Mutating a minibinder against a DUF4198 domain-containing protein

The target was a DUF4198 domain-containing protein from Porticoccus sp.

Target sequence: MVEVRFACIPSLGGVACTIDGITKISNEIGIASFFDISKGKHTYSVKSPSGWVFKNGNDPFNRPLFRSGTTTIEDSYPENQPWLMAMTFEEGTEPPQPPVPSEKLIQKIVTVSLLGGLIVWFSFRA

Starting binder sequence: MSDDFVDALTLMLLDEQRRAGEEAALRRLRSMPPETRKAIARRYAEKKAESPDGDSIFSQLSPRIRKAIEAA

Computed backbone of the complex, before any changes:
Amino acid sequence: MVEVRFACIPSLGGVACTIDGITKISNEIGIASFFDISKGKHTYSVKSPSGWVFKNGNDPFNRPLFRSGTTTIEDSYPENQPWLMAMTFEEGTEPPQPPVPSEKLIQKIVTVSLLGGLIVWFSFRA
Amino acid sequence: MSDDFVDALTLMLLDEQRRAGEEAALRRLRSMPPETRKAIARRYAEKKAESPDGDSIFSQLSPRIRKAIEAA
């Protein structure tokens, strides 16, 4: 079990930080802390307050963190050190973001297209 | 170590100072690996050179903690 700590740069309070569906708001320093988090894979997200947009993030192994996704706390990670998620924001308005289709939706579209082509082929042969 | 991650470590020190006091923040700093402390020291020197009178995340740390960073 480790502490997960979001550090929201530049000292940004009011960031809604979520891990495993539990949300805390970053304090005036820019910190939100979650205790007793198991090692392994976890789902996380951050939502910036008005006037700020997410820029980039880094984990303790310098792996990139996006505004939402998964983070994997290594089984070997020392339990006496927080898992520090460095989340960087910049002033601005959030640009329009197209929805990212899920892998399941992409596969569903491909499957339907293949099945549709097969049906047309058999219809012509009959 | 990225500059953003060093800034995150500095926010952690500032939060520790405000929640649990100067001695707790010093213990946190001293528990970090030497390379990490040197990275924080380099970042602090950069911020001083950029804006000697300006606000930074380091200016909110107590003088004793800033001195400990400089000594790293």
């Amino acid at each position: 079990m480790v502490e997960v700590r979001f550090a929201c740069i530049p000292s940004l309070g009011g960031v809604a930080c979520t891990i495993d569906g539990i949300t805390k708001i970053s304090n005036e320093i820019g910190i939100a802390s979650f205790f007793d988090i198991s090692k392994g894979k976890h789902t996380y997200s951050v939502k910036s307050p008005s006037g700020w947009v997410f820029k980039n993030g880094n984990d303790p192994f310098n792996r990139p963190l996006f505004r939402s996704g998964t983070t994997t706390i290594e089984d070997s990670y020392p339990e006496n050190q927080p898992w520090l998620m460095a989340m960087t924001f910049e002033e601005g308005t959030e640009p329009p973001q197209p929805p990212v289709p899920s892998e399941k939706l992409i596969q569903k579209i491909v499957t339907v297209s293949l099945l549709g082509g097969l049906i047309v082929w058999f219809s012509f042969r009959a | 170590m990225s500059d953003d991650f060093v800034d995150a470590l500095t926010l952690m020190l500032l939060d520790e100072q405000r929640r649990a006091g100067e001695e707790a923040a010093l213990r946190r700093l001293r528990s970090m690996p030497p390379e990490t402390r040197k990275a924080i020291a380099r970042r602090y020197a950069e911020k001083k050179a950029e804006s000697p009178d300006g606000d930074s995340i380091f200016s909110q740390l107590s003088p004793r903690i800033r001195k400990a960073i400089e000594a790293a």

All structures and binding effects described here were computed, not observed in experiments.

Judged against the starting binder, Ala20Leu conferred improved predicted binding. Neither side chain at this position in the binder's first helix touched the target steadily. Binder Arg28 gained packing against target Pro82, so the benefit may have been indirect. This candidate became the working design.

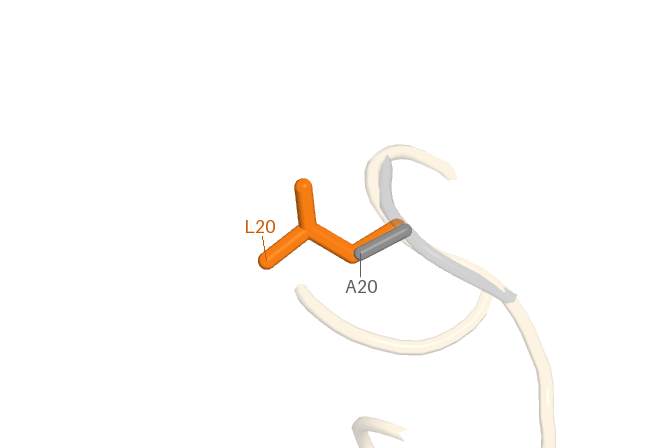
Ala20Leu with the old binder overlaid on the new pose, old side chain gray and new orange; target residues, blue in these close-ups, are too distant to appear. In every panel, a dashed line is a polar contact in that particular model; only those that persist from model to model count as bonds in the text.

Relative to the working design, Ala8Ile + Met12Phe greatly weakened the predicted association. In the first helix, Ala8 had rested against target Leu84 and Ala86, and Met12 against target Arg5. The candidate had no reliable bound pose and was discarded. Either bulkier side chain might have crowded the interface.

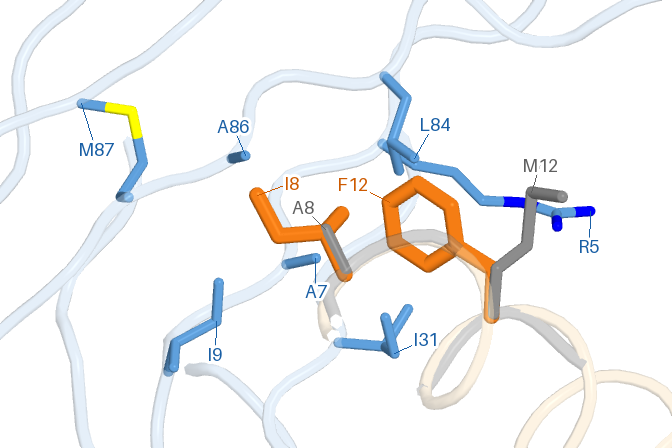
Ala8Ile + Met12Phe overlaid on the earlier pose, near target Arg5, Leu84 and Ala86.

For predicted binding, Arg28Asn + Pro33Leu was very harmful, leaving no dependable pose, and was dropped. Arg28, in the second helix, had hydrogen-bonded to the backbone of target Asn80 and packed on Pro82, despite lying near the like-charged target Arg5. The loop residue Pro33 had only grazed target Arg125. Asparagine may have lacked arginine's reach, or losing proline may have loosened the loop.

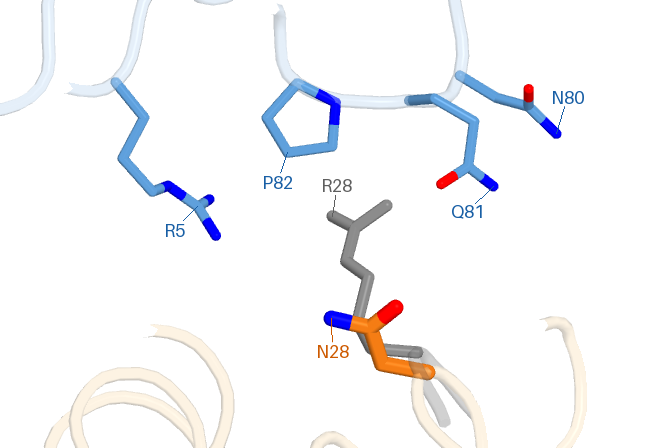
Arg28Asn with target Arg5, Asn80, Gln81 and Pro82.

The Asp4Thr + Asp7Asn + Pro33Asn candidate looked like a worse binder in the prediction and was set aside. Early in the first helix, Asp4 had hydrogen-bonded to target Asn56 and Thr88, whereas threonine merely packed on target Ala86. Asn7 still touched target Ile9, and Asn33 had no steady contact. The missing hydrogen bonds were the likeliest cost, though no mutation was isolated.

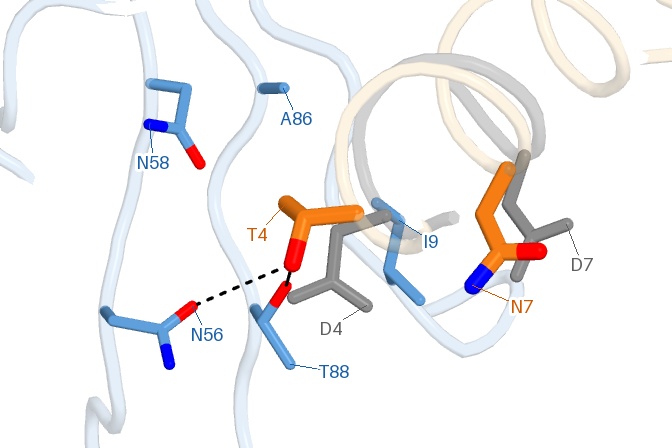
Asp4Thr and Asp7Asn with target Ile9, Asn56, Ala86 and Thr88.

In brief, the prediction for Phe5Asp + Leu11Met was much worse. Phe5 had covered target Asp59, Pro60, Leu84 and Ala86, while Leu11, further along the helix, had lain against target Ile9, Ser11 and Ile29. No convincing pose emerged, and the pair was rejected. Aspartate seemed a poor fit, bringing a charge to a largely nonpolar patch beside another acid, but methionine may have contributed.

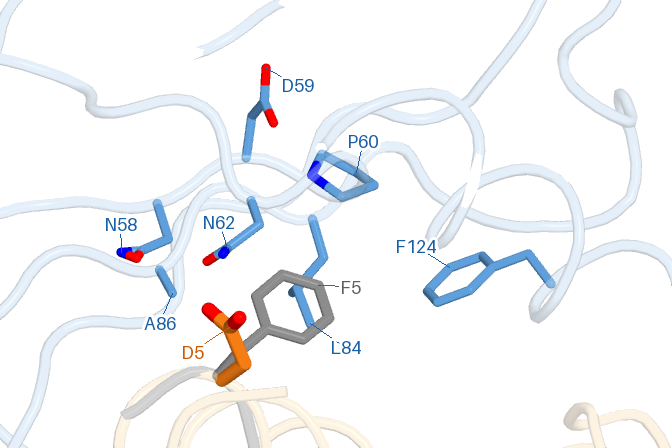
Phe5Asp overlaid on the earlier pose, near target Asp59, Pro60, Leu84 and Ala86.

Judged against the working design, Ser2Asn + Phe5Tyr + Asp7Tyr improved predicted binding, and all three were kept. Tyr5 preserved phenylalanine's packing, and Asn2, like serine, only brushed target Asn58 and Asn62. Tyr7 extended its position's contact from target Ile9 to Pro10, plausibly because aromatic rings sit well against proline. The backbone of binder Ser31 also gained a hydrogen bond to target Gln81.

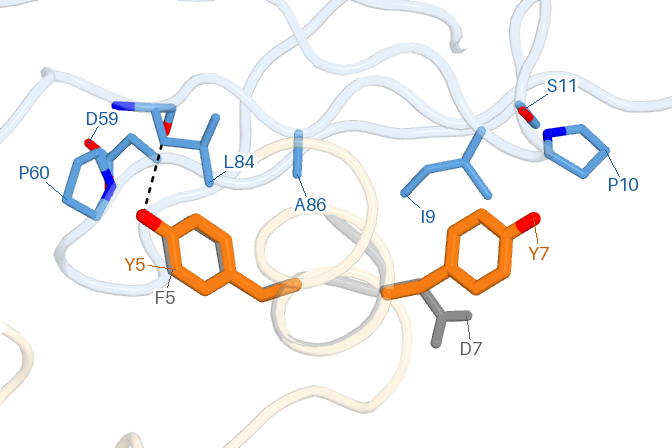
Phe5Tyr and Asp7Tyr with target Ile9, Pro10, Pro60 and Leu84.

Relative to this new working design, Leu14Thr + Arg28Lys + Ile57Leu sharply weakened the modelled association and was discarded. Thr14 still touched target Ile29, and the loop residue at 57 lost only a glancing contact with target Ser11. Lys28, however, gave up target Asn80 and Pro82 while remaining near target Arg5, which suggested that positive charge alone could not replace arginine. Binder Glu16 also lost its packing on that Arg5.

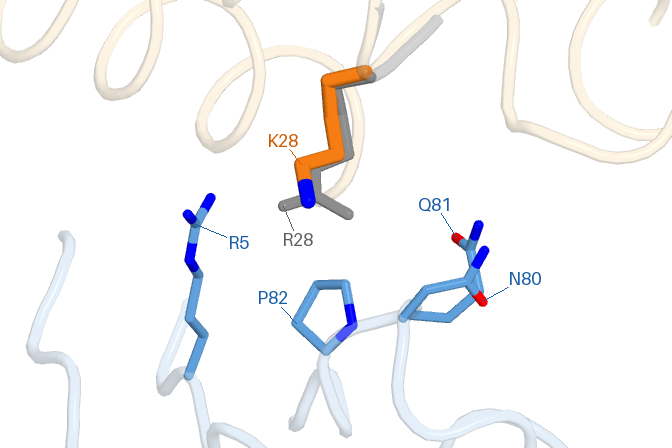
Arg28Lys with target Arg5, Asn80, Gln81 and Pro82.

Tyr7Phe + Leu14Gly + Glu16Gln was very harmful to predicted binding and was not kept. With no reliable pose, the cause stayed uncertain. Glycine removed the side chain that had met target Ile29 and may have destabilized the first helix. Glutamine removed the charge behind Glu16's salt bridge with target Arg5, while phenylalanine took only a hydroxyl from the ring on target Ile9 and Pro10.

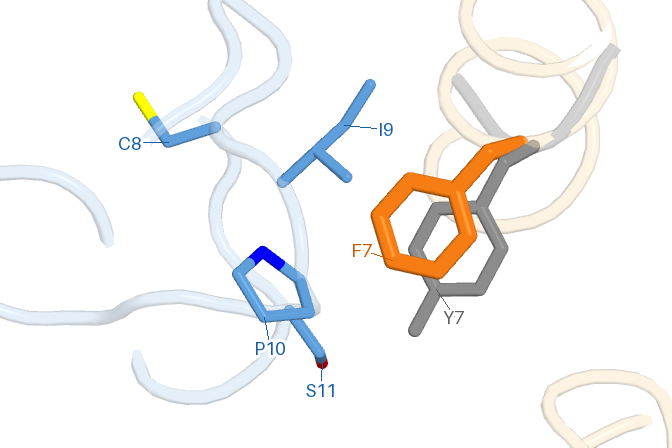
Tyr7Phe overlaid on the earlier pose, near target Ile9, Pro10 and Ser11.

The Thr10Val + Gln60Leu candidate looked like a better binder in the prediction and became the working design. Neither position, one in the first helix and one in a loop, steadily touched the target before or after, so the contacts did not explain the gain.

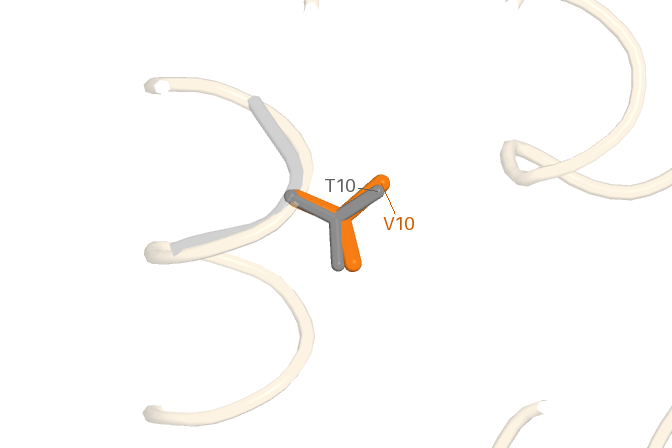
Thr10Val, with no target residue close enough to be drawn.

The computed verdict on Asp4Glu + Arg28Trp was far worse, and both were dropped. Glu4 reached a new salt bridge with target Lys55 and still bonded to Asn56, but lost the hydrogen bond to Thr88. Trp28 packed on target Pro82 without bonding to Asn80, and binder Glu16 stopped packing on target Arg5. The added salt bridge apparently could not offset these losses.

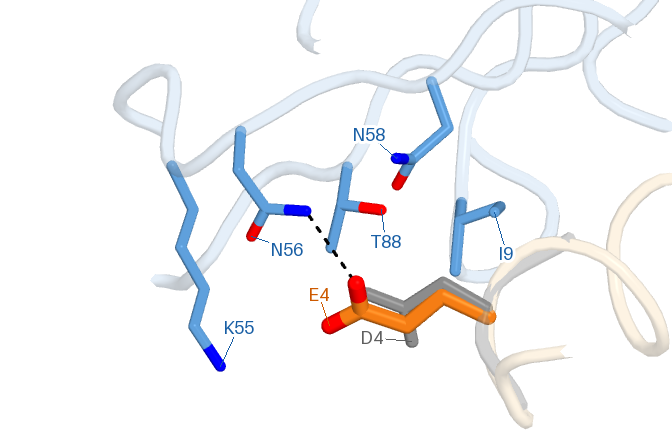
Asp4Glu with target Lys55, Asn56 and Thr88.

Judged against the working design, Tyr7His + Met12Glu + Arg18Glu conferred improved predicted binding and was carried forward. His7 kept the packing on target Ile9 and Pro10 and added a hydrogen bond to the Pro10 backbone. Glu12 gave up target Pro82 but formed a salt bridge with target Arg5. These gains probably outweighed the salt bridge to target Glu28 lost at position 18, which still touched target Ile29. Among other shifts, binder Arg28 moved its hydrogen bond from target Asn80 to Gln81.

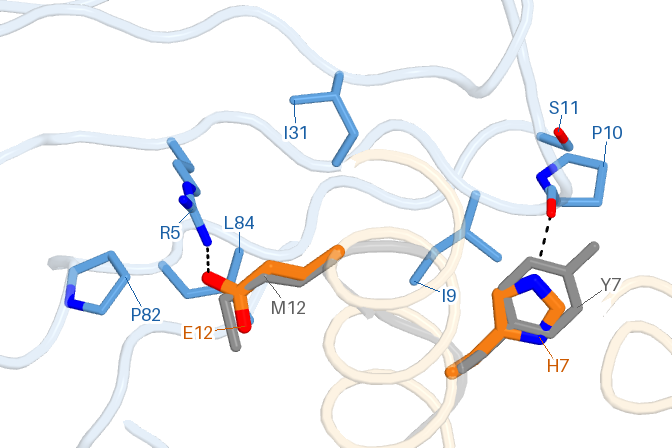
Tyr7His and Met12Glu with target Arg5, Ile9 and Pro10.

Relative to that working design, Leu9Val weakened the predicted association, so leucine stayed. Both residues packed on target Leu84, and binder Asn2 even gained a hydrogen bond to target Asn58. The contacts offered no clear cause, although valine is shorter and less suited to a helix.

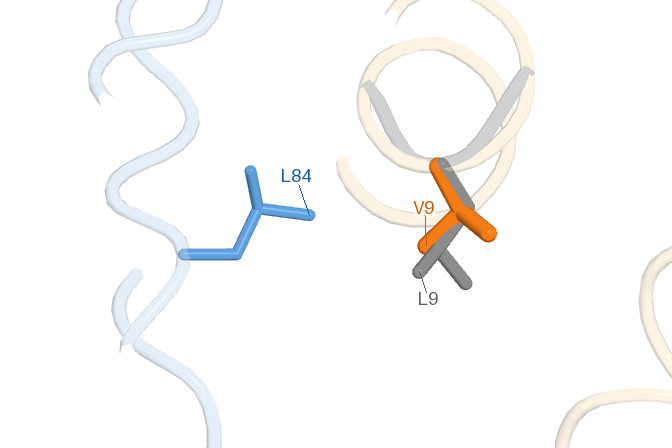
Leu9Val with target Leu84.

For predicted binding, Asn2Ser + Glu12Asp + Leu14Ile was harmful and was set aside. Ser2 still skimmed target Asn58 and Asn62, Asp12 kept the salt bridge to target Arg5, and Ile14 still met target Ile29. Binder Asp15 gained a salt bridge to that Arg5, while binder Arg28 lost its bond to target Gln81. The cost may have come from that loss or from poorer helix-forming residues at 12 and 14.

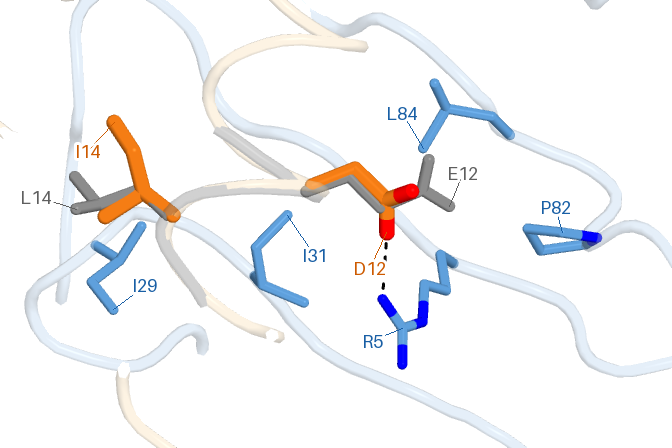
Glu12Asp and Leu14Ile with target Arg5 and Ile29.

The Asp4Asn candidate looked neither better nor worse in the prediction, and aspartate was retained. Asparagine kept the hydrogen bond to target Thr88 but lost target Asn56 and Ile9, while binder Asn2 gained a bond to target Asn58. Charge therefore seemed dispensable here. Unlike threonine and glutamate, asparagine preserved the Thr88 bond, which may have mattered more.

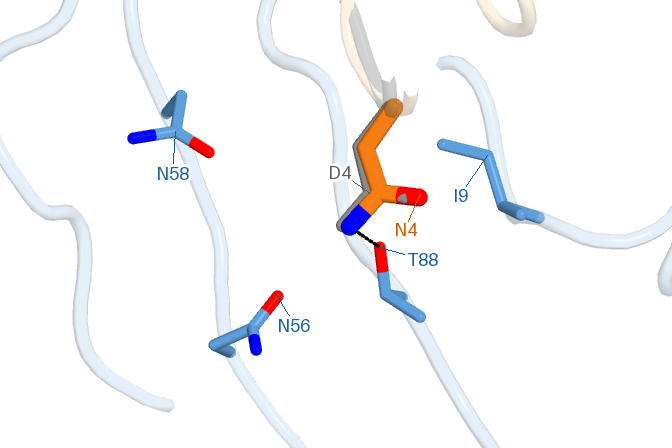
Asp4Asn with target Ile9, Asn56, Asn58 and Thr88.

Summed up briefly, Ala8Val was predicted to be far worse, and it was rejected. Where alanine had fitted against target Leu84 and Ala86, valine left no credible pose. This single mutation suggested that the helix lay too close to the target's strand for a branched side chain, which could also account for the earlier result with isoleucine.

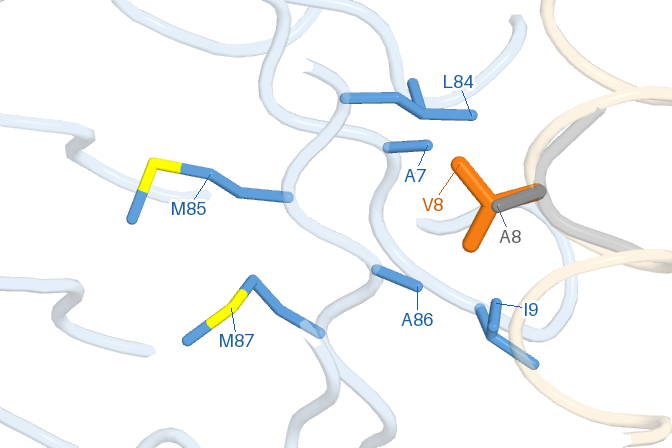
Ala8Val overlaid on the earlier pose, near target Ala7, Ile9, Leu84 and Ala86.

Judged against the working design, Glu23Asp conferred essentially no change in predicted binding and was not adopted. This second-helix position had no steady target contact with either acid, consistent with its tolerance of a shorter side chain.

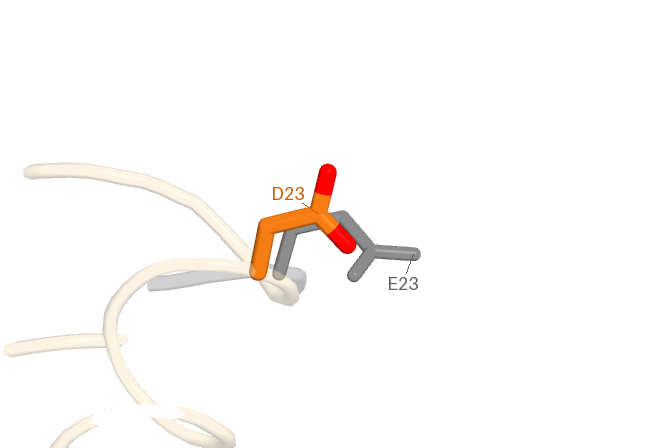
Glu23Asp, with no target residue near enough to be shown.

Relative to the working design, Tyr5Gln + Leu14Ile greatly weakened the predicted association and was discarded. Gln5 traded the ring's packing for hydrogen bonds to target Asn58, Asp59 and Leu84, mainly through their backbones. Ile14 still touched target Ile29, but binder Asp4, Glu18 and Arg28 lost links to target Thr88, Ile29 and Gln81, respectively. Isoleucine had already appeared in a milder decline, so polar bonds were probably a poor substitute for the ring.

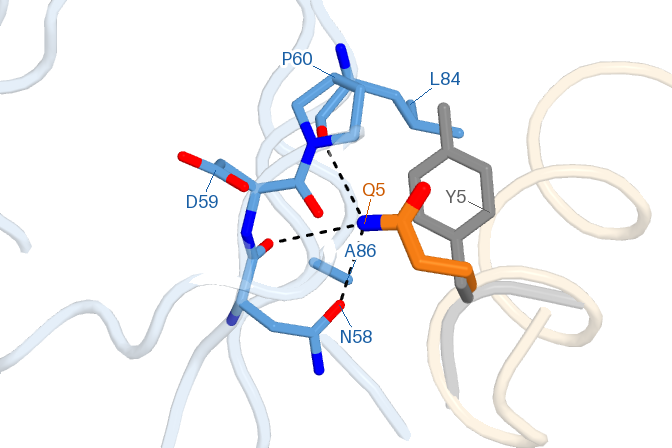
Tyr5Gln with the old binder overlaid on the new pose, near target Asn58, Asp59, Pro60 and Leu84.

For predicted binding, Tyr5Phe + His7Glu + Asp15Ile was very harmful, giving no dependable pose, and was dropped. Phenylalanine had served at position 5 before, so the other mutations were likelier causes. Glu7 removed the ring that had packed on and bonded to target Pro10. Ile15 could not form the hydrogen bond that Asp15 had made to target Asn27 while lying against Ile29 and Ile31.

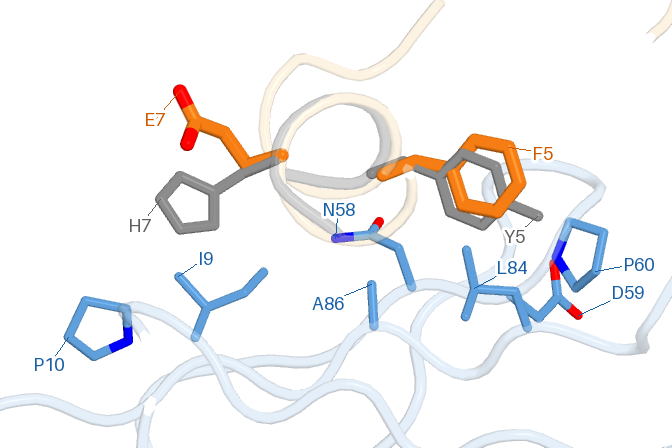
Tyr5Phe and His7Glu overlaid on the earlier pose, near target Ile9, Pro10, Pro60 and Leu84.

The best design overall carried Ser2Asn + Phe5Tyr + Asp7His + Thr10Val + Met12Glu + Arg18Glu + Ala20Leu + Gln60Leu. It had a confidently modelled interface and was predicted to bind far better than the starting binder.

Final binder sequence: MNDDYVHALVLELLDEQERLGEEAALRRLRSMPPETRKAIARRYAEKKAESPDGDSIFSLLSPRIRKAIEAA

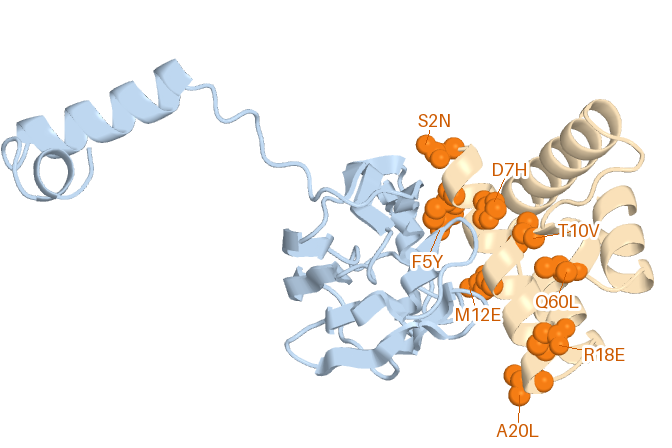
The final complex, with the target pale blue, the binder pale orange and side chains that differ from the start as orange spheres.

The predictions favored a binder whose first helix carried most of the interface. They favored an aromatic ring at position 5 over target Pro60 and Leu84, alanine at 8 against target Leu84 and Ala86, and leucine at 9 beside them. Leucines at 11 and 14 covered target Ile29, although neither was mutated alone. At 7, improved candidates carried tyrosine or histidine against target Ile9 and Pro10, with histidine adding a backbone hydrogen bond.

Among polar contacts, the predictions favored aspartate or asparagine at binder position 4 for target Thr88, glutamates at 12 and 16 for target Arg5, and aspartate at 15 for target Asn27. From the second helix, they favored arginine at 28 reaching target Gln81 and Pro82. Much of this evidence came from combined mutations. The clearest things to avoid were valine at 8 or 9, followed by losing the ring at 5 or replacing binder Leu14 or Arg28, even when a candidate gained a hydrogen bond or salt bridge in exchange.